# Designing a minibinder against an ABC transporter ATPase

The target is a cobalamin/iron-siderophore ABC transporter ATPase from Bacillota, or possibly one domain of it: MSVLVDDLTTCINQIPIARHISIDAREGEFIGIIGPNGSGKSTILKSIYRALPHQSGTISIADRDISTLSAKSLAKQMAVVSQEGALSFDFTVEEMVLMGRAPHKKWFDLDSQSDRDIVDHALMQVGLIDKRERGFATLSGGEKQRALIARAISQQAKILILDEPTNHLDIHHQLQVMDLAKSLQLTVISALHDLNIAATYCNRIYVVQDGQIVRSGTPEEVLTAEMLATVFQVNAEIEQHPKTGHIHITYLSAFPAH

The starting binder is a helical miniprotein of 89 residues: MNAFIRLLIIVIKKLIKIKRDDNNSDFNDIASAYIDKAFQILKDAIEKKGDDDDDEEFEEILRQVFRYVIFAFQQGFKDKEIDKIFDKQ

Predicted starting complex, target first:
Amino acid sequence: MSVLVDDLTTCINQIPIARHISIDAREGEFIGIIGPNGSGKSTILKSIYRALPHQSGTISIADRDISTLSAKSLAKQMAVVSQEGALSFDFTVEEMVLMGRAPHKKWFDLDSQSDRDIVDHALMQVGLIDKRERGFATLSGGEKQRALIARAISQQAKILILDEPTNHLDIHHQLQVMDLAKSLQLTVISALHDLNIAATYCNRIYVVQDGQIVRSGTPEEVLTAEMLATVFQVNAEIEQHPKTGHIHITYLSAFPAH
Amino acid sequence: MNAFIRLLIIVIKKLIKIKRDDNNSDFNDIASAYIDKAFQILKDAIEKKGDDDDDEEFEEILRQVFRYVIFAFQQGFKDKEIDKIFDKQ
């Protein structure tokens, strides 16, 4: 299932934060959005999953404008993993993942055996089945993210939005979360801070600066020393890793090696 | 409309107001505190009214409703859409 963002402008407090944004994600693509802090990445994502109203432009899923979809119909097609989605109060891991069944149910329907089976399968996929009765709040940050991915799996959506999914995680958990997300083979749009993570996992990357897309393409086309100097204001050496074949970025400090 | 539904609507509306405050860095903690308090008030009311089997089933229903309220909030439902959901009671 594809996503098309066409000439999107989103204002916050009447100030245009995202301006004339065009992004496409083909079925099964992993799309990365990168850029400096305050560039508008999160505003773009929040417009796509309708957490923020946009002022102009269109957002389409499989050629259908999302403005024509009910919230329930949209939630059957698109799942969101974000920091706001970690609200858990005293819910167990199983209860958090069961939330993903809501789009398929009436409000007061009890959980069915089919819902529990779907949730158990989702928990197995993310490696959390043995923790299903634990309080969600007791999980590590990496485990919380995997539980939210399990919720997205239980939702049975074709599109996955990841709003900074590796934020505040150590490298081990960052790779676990990204490997898991990639393994689902969904259409993915992800805002990412770590450019080496983006190089490893993304099919295509959009670079956002000052609310606009300034570069787009494959990691090889986008992650260049020139782009890093002009957009991120860092000097870097770019090479292709001999073992993996992925672009690798070495950031150059002001301090010489001894 | 009974006291439970009124409380749920109040909690939902407070969560929506909190979300509109983009400057609130403690949003998840504040929203969680409101939901926890609402749930505890309802749980205490159930326990005072008596039957353990009814209490367990009713608590499960309440937890299920709160799960779906939180999910609806996270999916960006507006006040009007949330009110419409509860008008079918």

The site on the target combines helices, a short strand from Met78 to Val80, and loops that include Leu87 to Phe91 and Lys105 to Asp111. It presents a mixture of hydrophobic, polar and charged groups.

All structures here are computed, and every outcome comes from a predicted assessment of the interface, with no affinity measured. Each candidate is built from the best design so far, called the reference, and compared with it. The first reference is the starting binder, which the model cannot place on the target with confidence. Changes such as D22V always refer to the binder.

1. What do D22V, R63Y, Y68Q and I70K do together? The candidate comes out behind in the prediction. The binder loses a negative charge in a loop, while its third helix trades an arginine for an aromatic ring and two largely hydrophobic side chains for polar ones. Neither design has a reliable pose, so contacts cannot explain the difference, and the starting binder remains the reference.

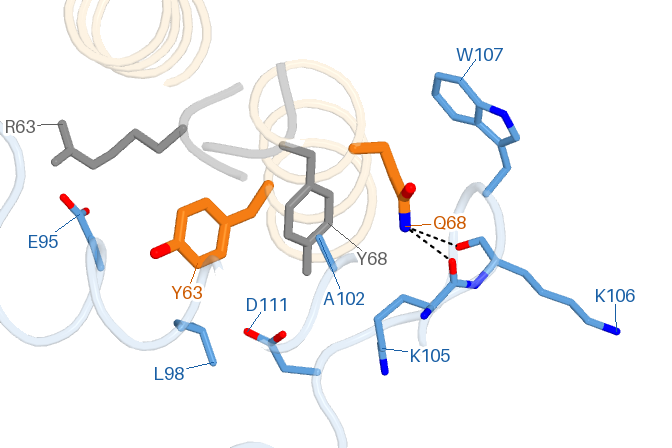
Y68Q and R63Y near target Glu95, Leu98, Ala102 and Trp107, with old side chains in gray, new ones in orange and target residues in blue. Throughout, dashed lines are the polar contacts of just the one model drawn; a bond that most other predictions lack is treated as absent in the text.

2. How does R67V fare on its own? Predicted affinity is lower, and the change is dropped. A long, positively charged side chain in the binder's third helix becomes a short, branched one. Valine is less suited to helices than arginine, which may contribute, but without a dependable pose there is no particular contact to blame.

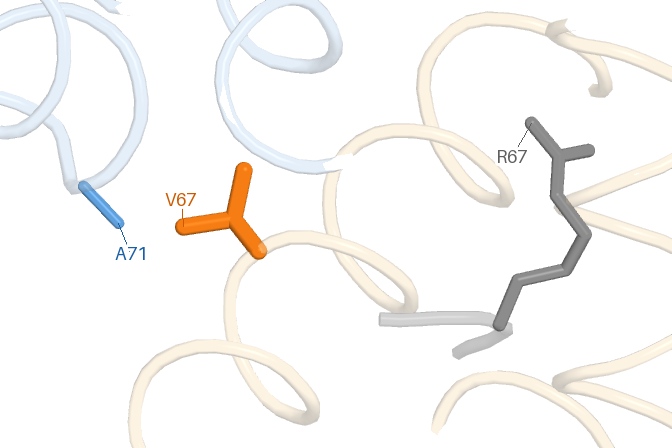
R67V near target Ala71, with the old binder laid onto the new pose.

3. What follows from K19W, N23P, Y68F and Q74H? They bring a predicted gain, and the binder now has a confident pose. Its Trp19, in the first helix, rests on target Leu87. In the third helix, Phe68 lies against target Ala102 and Trp107, while His74 touches target Gly85 and Arg151 and hydrogen-bonds to both Arg151 and the backbone of Leu87. The binder's Pro23, in a loop, makes no lasting contact. Aromatic rings plausibly suit the hydrophobic spots, and histidine offers a flat ring that can also hydrogen-bond. The credit cannot be divided among the four changes, and all pass into the new reference.

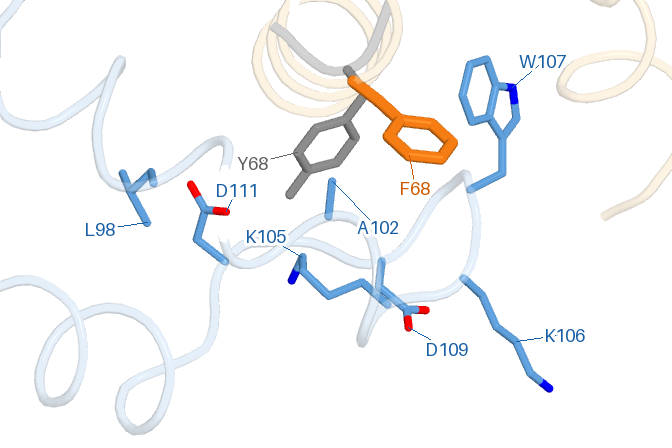
Y68F beside target Leu98, Ala102, Lys106 and Trp107.

4. What about I70L with Q75E, both in the third helix? The result is a large predicted loss, with no trustworthy pose, and the reference stands. There, the binder's Ile70 nestles against target Phe89, Phe91 and Met99, and its Gln75 hydrogen-bonds to the backbone of target Met78. Leucine is similarly hydrophobic but branches in a different place. Glutamate resembles glutamine in shape but adds a charge and cannot ordinarily donate a hydrogen bond to a backbone carbonyl. Either change could be responsible.

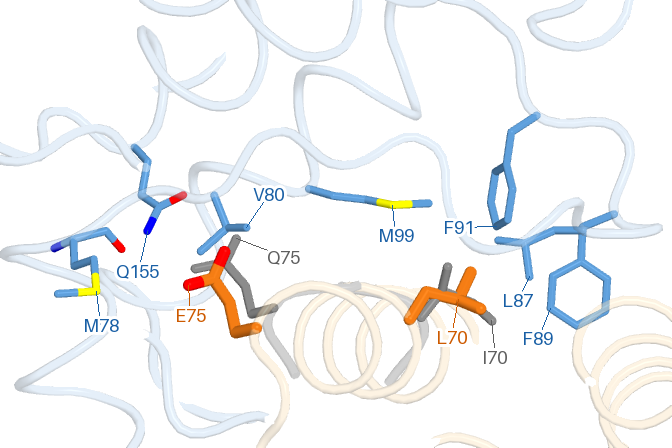
Q75E and I70L among target Met78, Val80, Phe89, Phe91, Met99 and Gln155.

5. Where do I5A, R63Y, Q64E and I70F leave the design? It comes out far behind in the prediction, and its placement becomes uncertain. In the reference, Ile5 in the binder's first helix meets target Phe108, and Arg63 forms salt bridges with target Asp90 and Glu95. The binder's Gln64 grazes a target loop containing Asp109 and Asp111, which could repel a glutamate. Phenylalanine at binder position 70 may also be too bulky for the patch formed by target Phe89, Phe91 and Met99. These explanations cannot be separated, and none of the changes is kept.

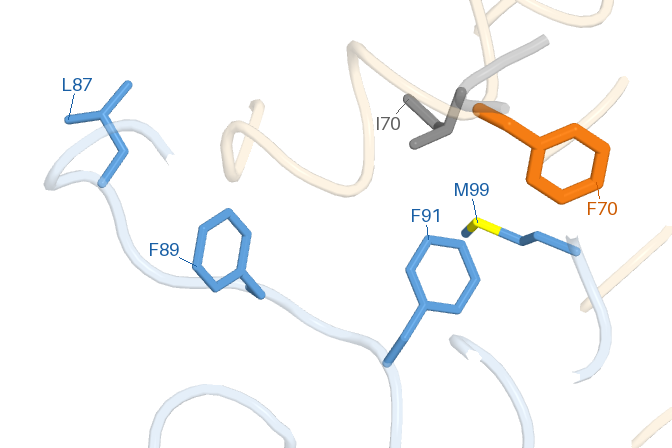
I70F against target Leu87, Phe89, Phe91 and Met99.

6. What happens with R63L alone? It is predicted to improve binding, and it joins the reference. The binder's Arg63 had paired with target Asp90 and Glu95 and leaned on Phe91, whereas leucine has no stable contact with the target. Elsewhere, the binder's His74 picks up a contact with target Glu84, and its Arg67 loses one with target Glu95. These shifts do not readily explain the gain. One possibility is that the salt bridges were worth little, since exposed charges give up favorable interactions with water in order to pair.

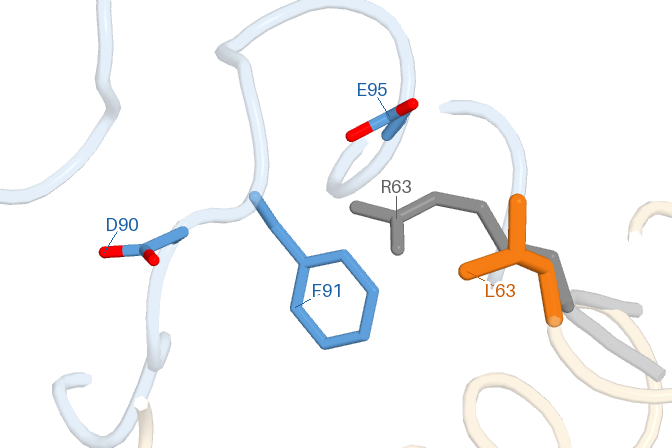
R63L near target Asp90, Phe91 and Glu95.

7. How does the binder respond to S32H, F71T, G76E and F86L? Predicted affinity is much lower, the pose is no longer reliable, and the set is discarded. The binder's Phe71, in the third helix, had filled a pocket lined by target Ala75, Met99, Gly100, Ala102, Pro103, Arg151 and Gln155, a space threonine seems too small to occupy. Its Ser32 had hydrogen-bonded to target Asp90, its Phe86 had rested on target Trp107, and its loop residue Gly76 had skimmed target Tyr49 to Ala51. Emptying the pocket is a natural suspect, but the other three changes could matter too.

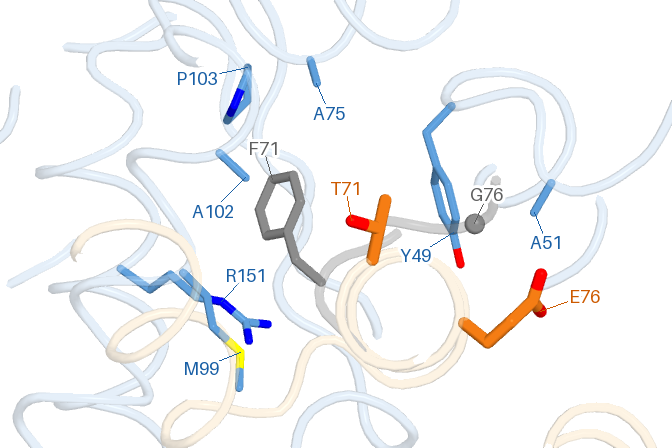
F71T and G76E near target Tyr49, Ala51, Ala75, Met99, Pro103 and Arg151, with the variant laid onto the earlier design's pose.

8. What comes of S25P and L63H? The pair gives a large predicted gain and is carried forward. Neither position contacts the target consistently, before or after. The new contacts come from the binder's Asn28, which now packs against target Ser88 and hydrogen-bonds to the backbone of Ala86 and Ser88. The binder's Pro25 sits at the beginning of the second helix, where proline is often comfortable, and may steady that helix so that Asn28 meets the target loop. This is an inference, and His63 could equally contribute.

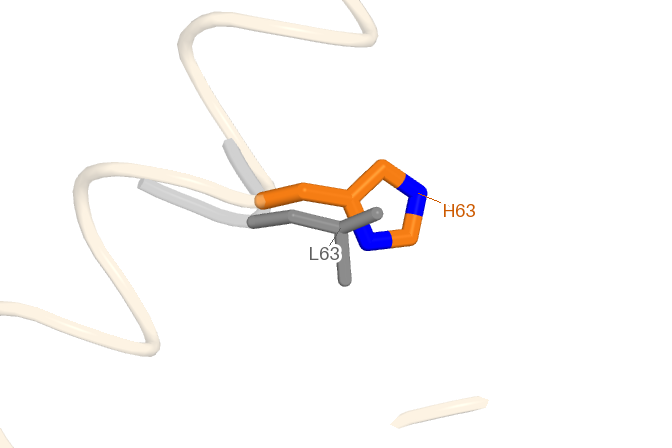
L63H, with no target residue close enough to be drawn.

9. What is the effect of S32D with I70V? They are predicted to impair binding, so the reference is unchanged. In the binder's second helix, Asp32 keeps serine's hydrogen bond to the backbone of target Asp90 and adds a contact with Phe89, but it brings a negative charge close to that of Asp90. The binder's Val70 touches the same target residues as isoleucine did: Phe89, Phe91 and Met99. Packing is also lost between binder Asn28 and target Ser88, and between binder Phe71 and target Gly100. Charge repulsion is a plausible cause, though this candidate alone cannot establish it.

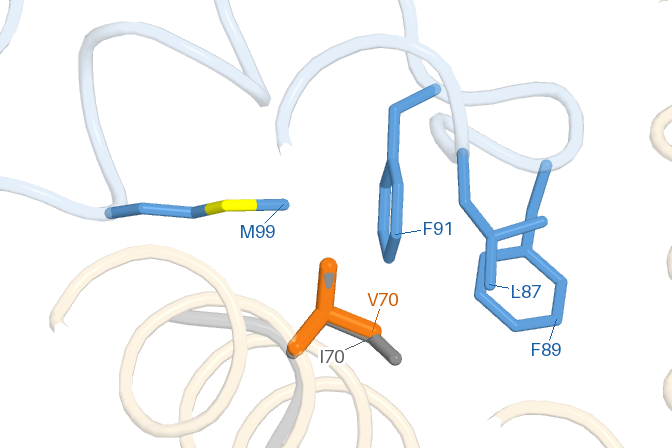
I70V beside target Leu87, Phe89, Phe91 and Met99.

10. How does I61Y compare? It comes out behind in the prediction and is set aside. The binder's Ile61, in the third helix, packs against target Trp107, while tyrosine meets the neighboring Phe108 instead. The longer, flatter side chain apparently fits this loop less well, and its new contact does not seem to make up for leaving the tryptophan.

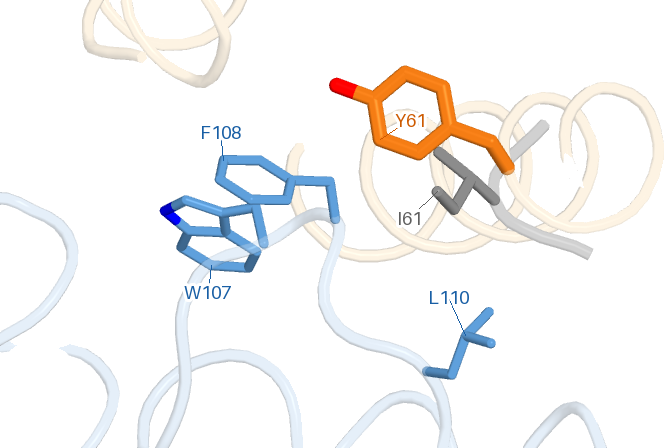
I61Y beside target Trp107, Phe108 and Leu110.

11. What does E81L do in the fourth helix? It produces a large predicted loss, and the model can no longer place the binder confidently. The binder's Glu81 had formed a salt bridge with target Arg50 and touched Ala71. Leucine could supply packing but cannot balance the arginine's charge. Since this is a lone change, the glutamate looks important, probably through that pairing, and it stays. Unlike the salt bridges at position 63, this one appears hard to give up.

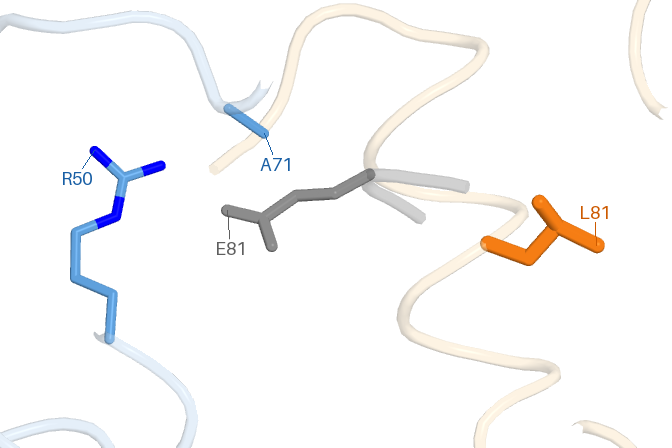
E81L near target Arg50 and Ala71, with the variant laid onto the earlier design's pose.

12. And I70V by itself? Predicted affinity is essentially unchanged, and the reference keeps isoleucine. Valine is one carbon smaller but branches in the same place, and it still reaches target Phe89, Phe91 and Met99. This points to S32D as the likely source of the loss in candidate 9, consistent with repulsion from target Asp90.

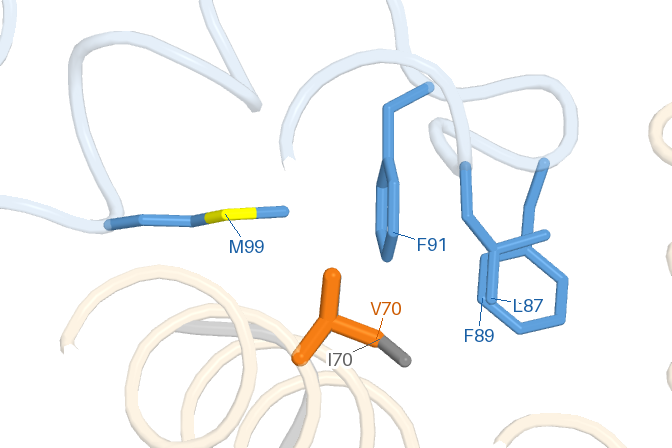
I70V on its own, facing target Leu87, Phe89, Phe91 and Met99.

13. What results from K17R, A31V, D36L and F73A? Predicted affinity falls sharply, and all four are dropped. The binder's Phe73 had covered target Glu84 and Leu87, which alanine no longer reaches. Its Ala31 had sat against target Phe89, which the larger valine only brushes. D36L removes a negative charge near target Asp90, and position 17 stays clear of the target. The binder's His63 gains a contact with target Phe91, but its Phe27 lets go of target Leu87, and its Asn28 loses both packing and a hydrogen bond at target Ser88. The grip on this loop seems to loosen, though no single change can be blamed, and any benefit from D36L is hidden.

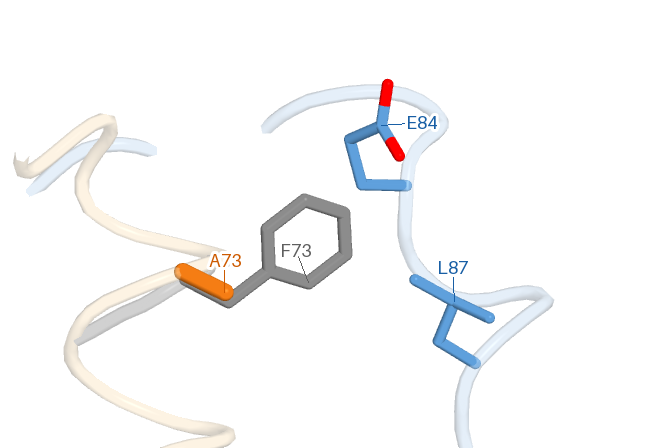
F73A beside target Glu84 and Leu87.

14. What does K88D do near the binder's C-terminus? It comes out about level in the prediction and is not adopted. The lysine has no persistent target contact, and aspartate only skims target Lys106, Trp107 and Phe108. The position is probably too peripheral for a charge reversal to matter much.

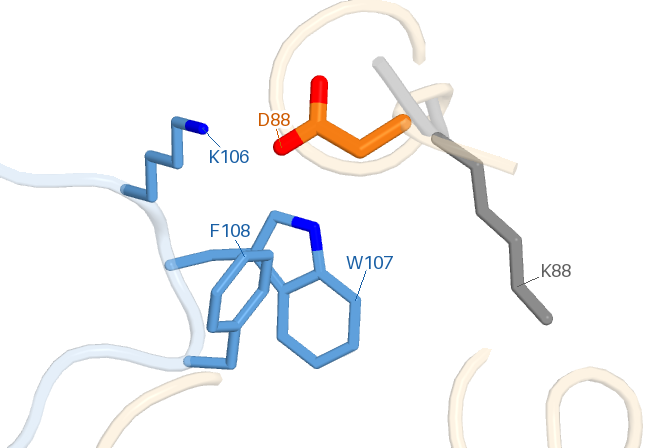
K88D near target Lys106, Trp107 and Phe108.

The best design overall is candidate 8, which carries K19W, N23P, S25P, R63H, Y68F and Q74H. It has a confident modelled interface and comes out far ahead of the starting binder in the prediction: MNAFIRLLIIVIKKLIKIWRDDPNPDFNDIASAYIDKAFQILKDAIEKKGDDDDDEEFEEILHQVFRFVIFAFHQGFKDKEIDKIFDKQ

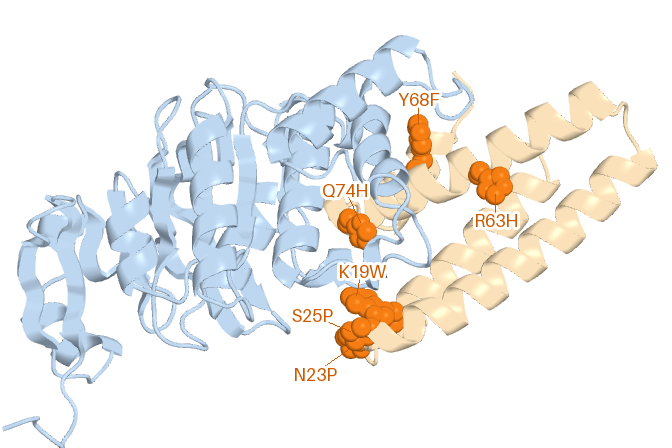
The whole final complex, with the target in pale blue, the binder in pale orange and side chains that differ from the start as orange spheres.

For this target, the predictions favor a hydrophobic face centered on the binder's third helix. Binder Phe71 fills the pocket around target Met99 and Pro103, and isoleucine or valine at position 70 meets target Phe89, Phe91 and Met99. Binder Trp19, Phe27 and Phe73 cover target Leu87, while Ile61 and Phe68 rest on target Trp107. Apart from positions 61 and 70, these assignments rest on modelled contacts and grouped changes.

Around that face, the predictions favor well-placed polar groups. Binder Asn28 and His74 hydrogen-bond to the target backbone between Glu84 and Phe89, Gln75 does so at target Met78, and Glu81 pairs with target Arg50. A small, neutral serine suits binder position 32, and proline at 25 with histidine at 63 is favored as a pair. The things to avoid are leucine in place of Glu81, tyrosine at 61, a negative charge at 32 and, more tentatively, small side chains in place of Phe71 or Phe73.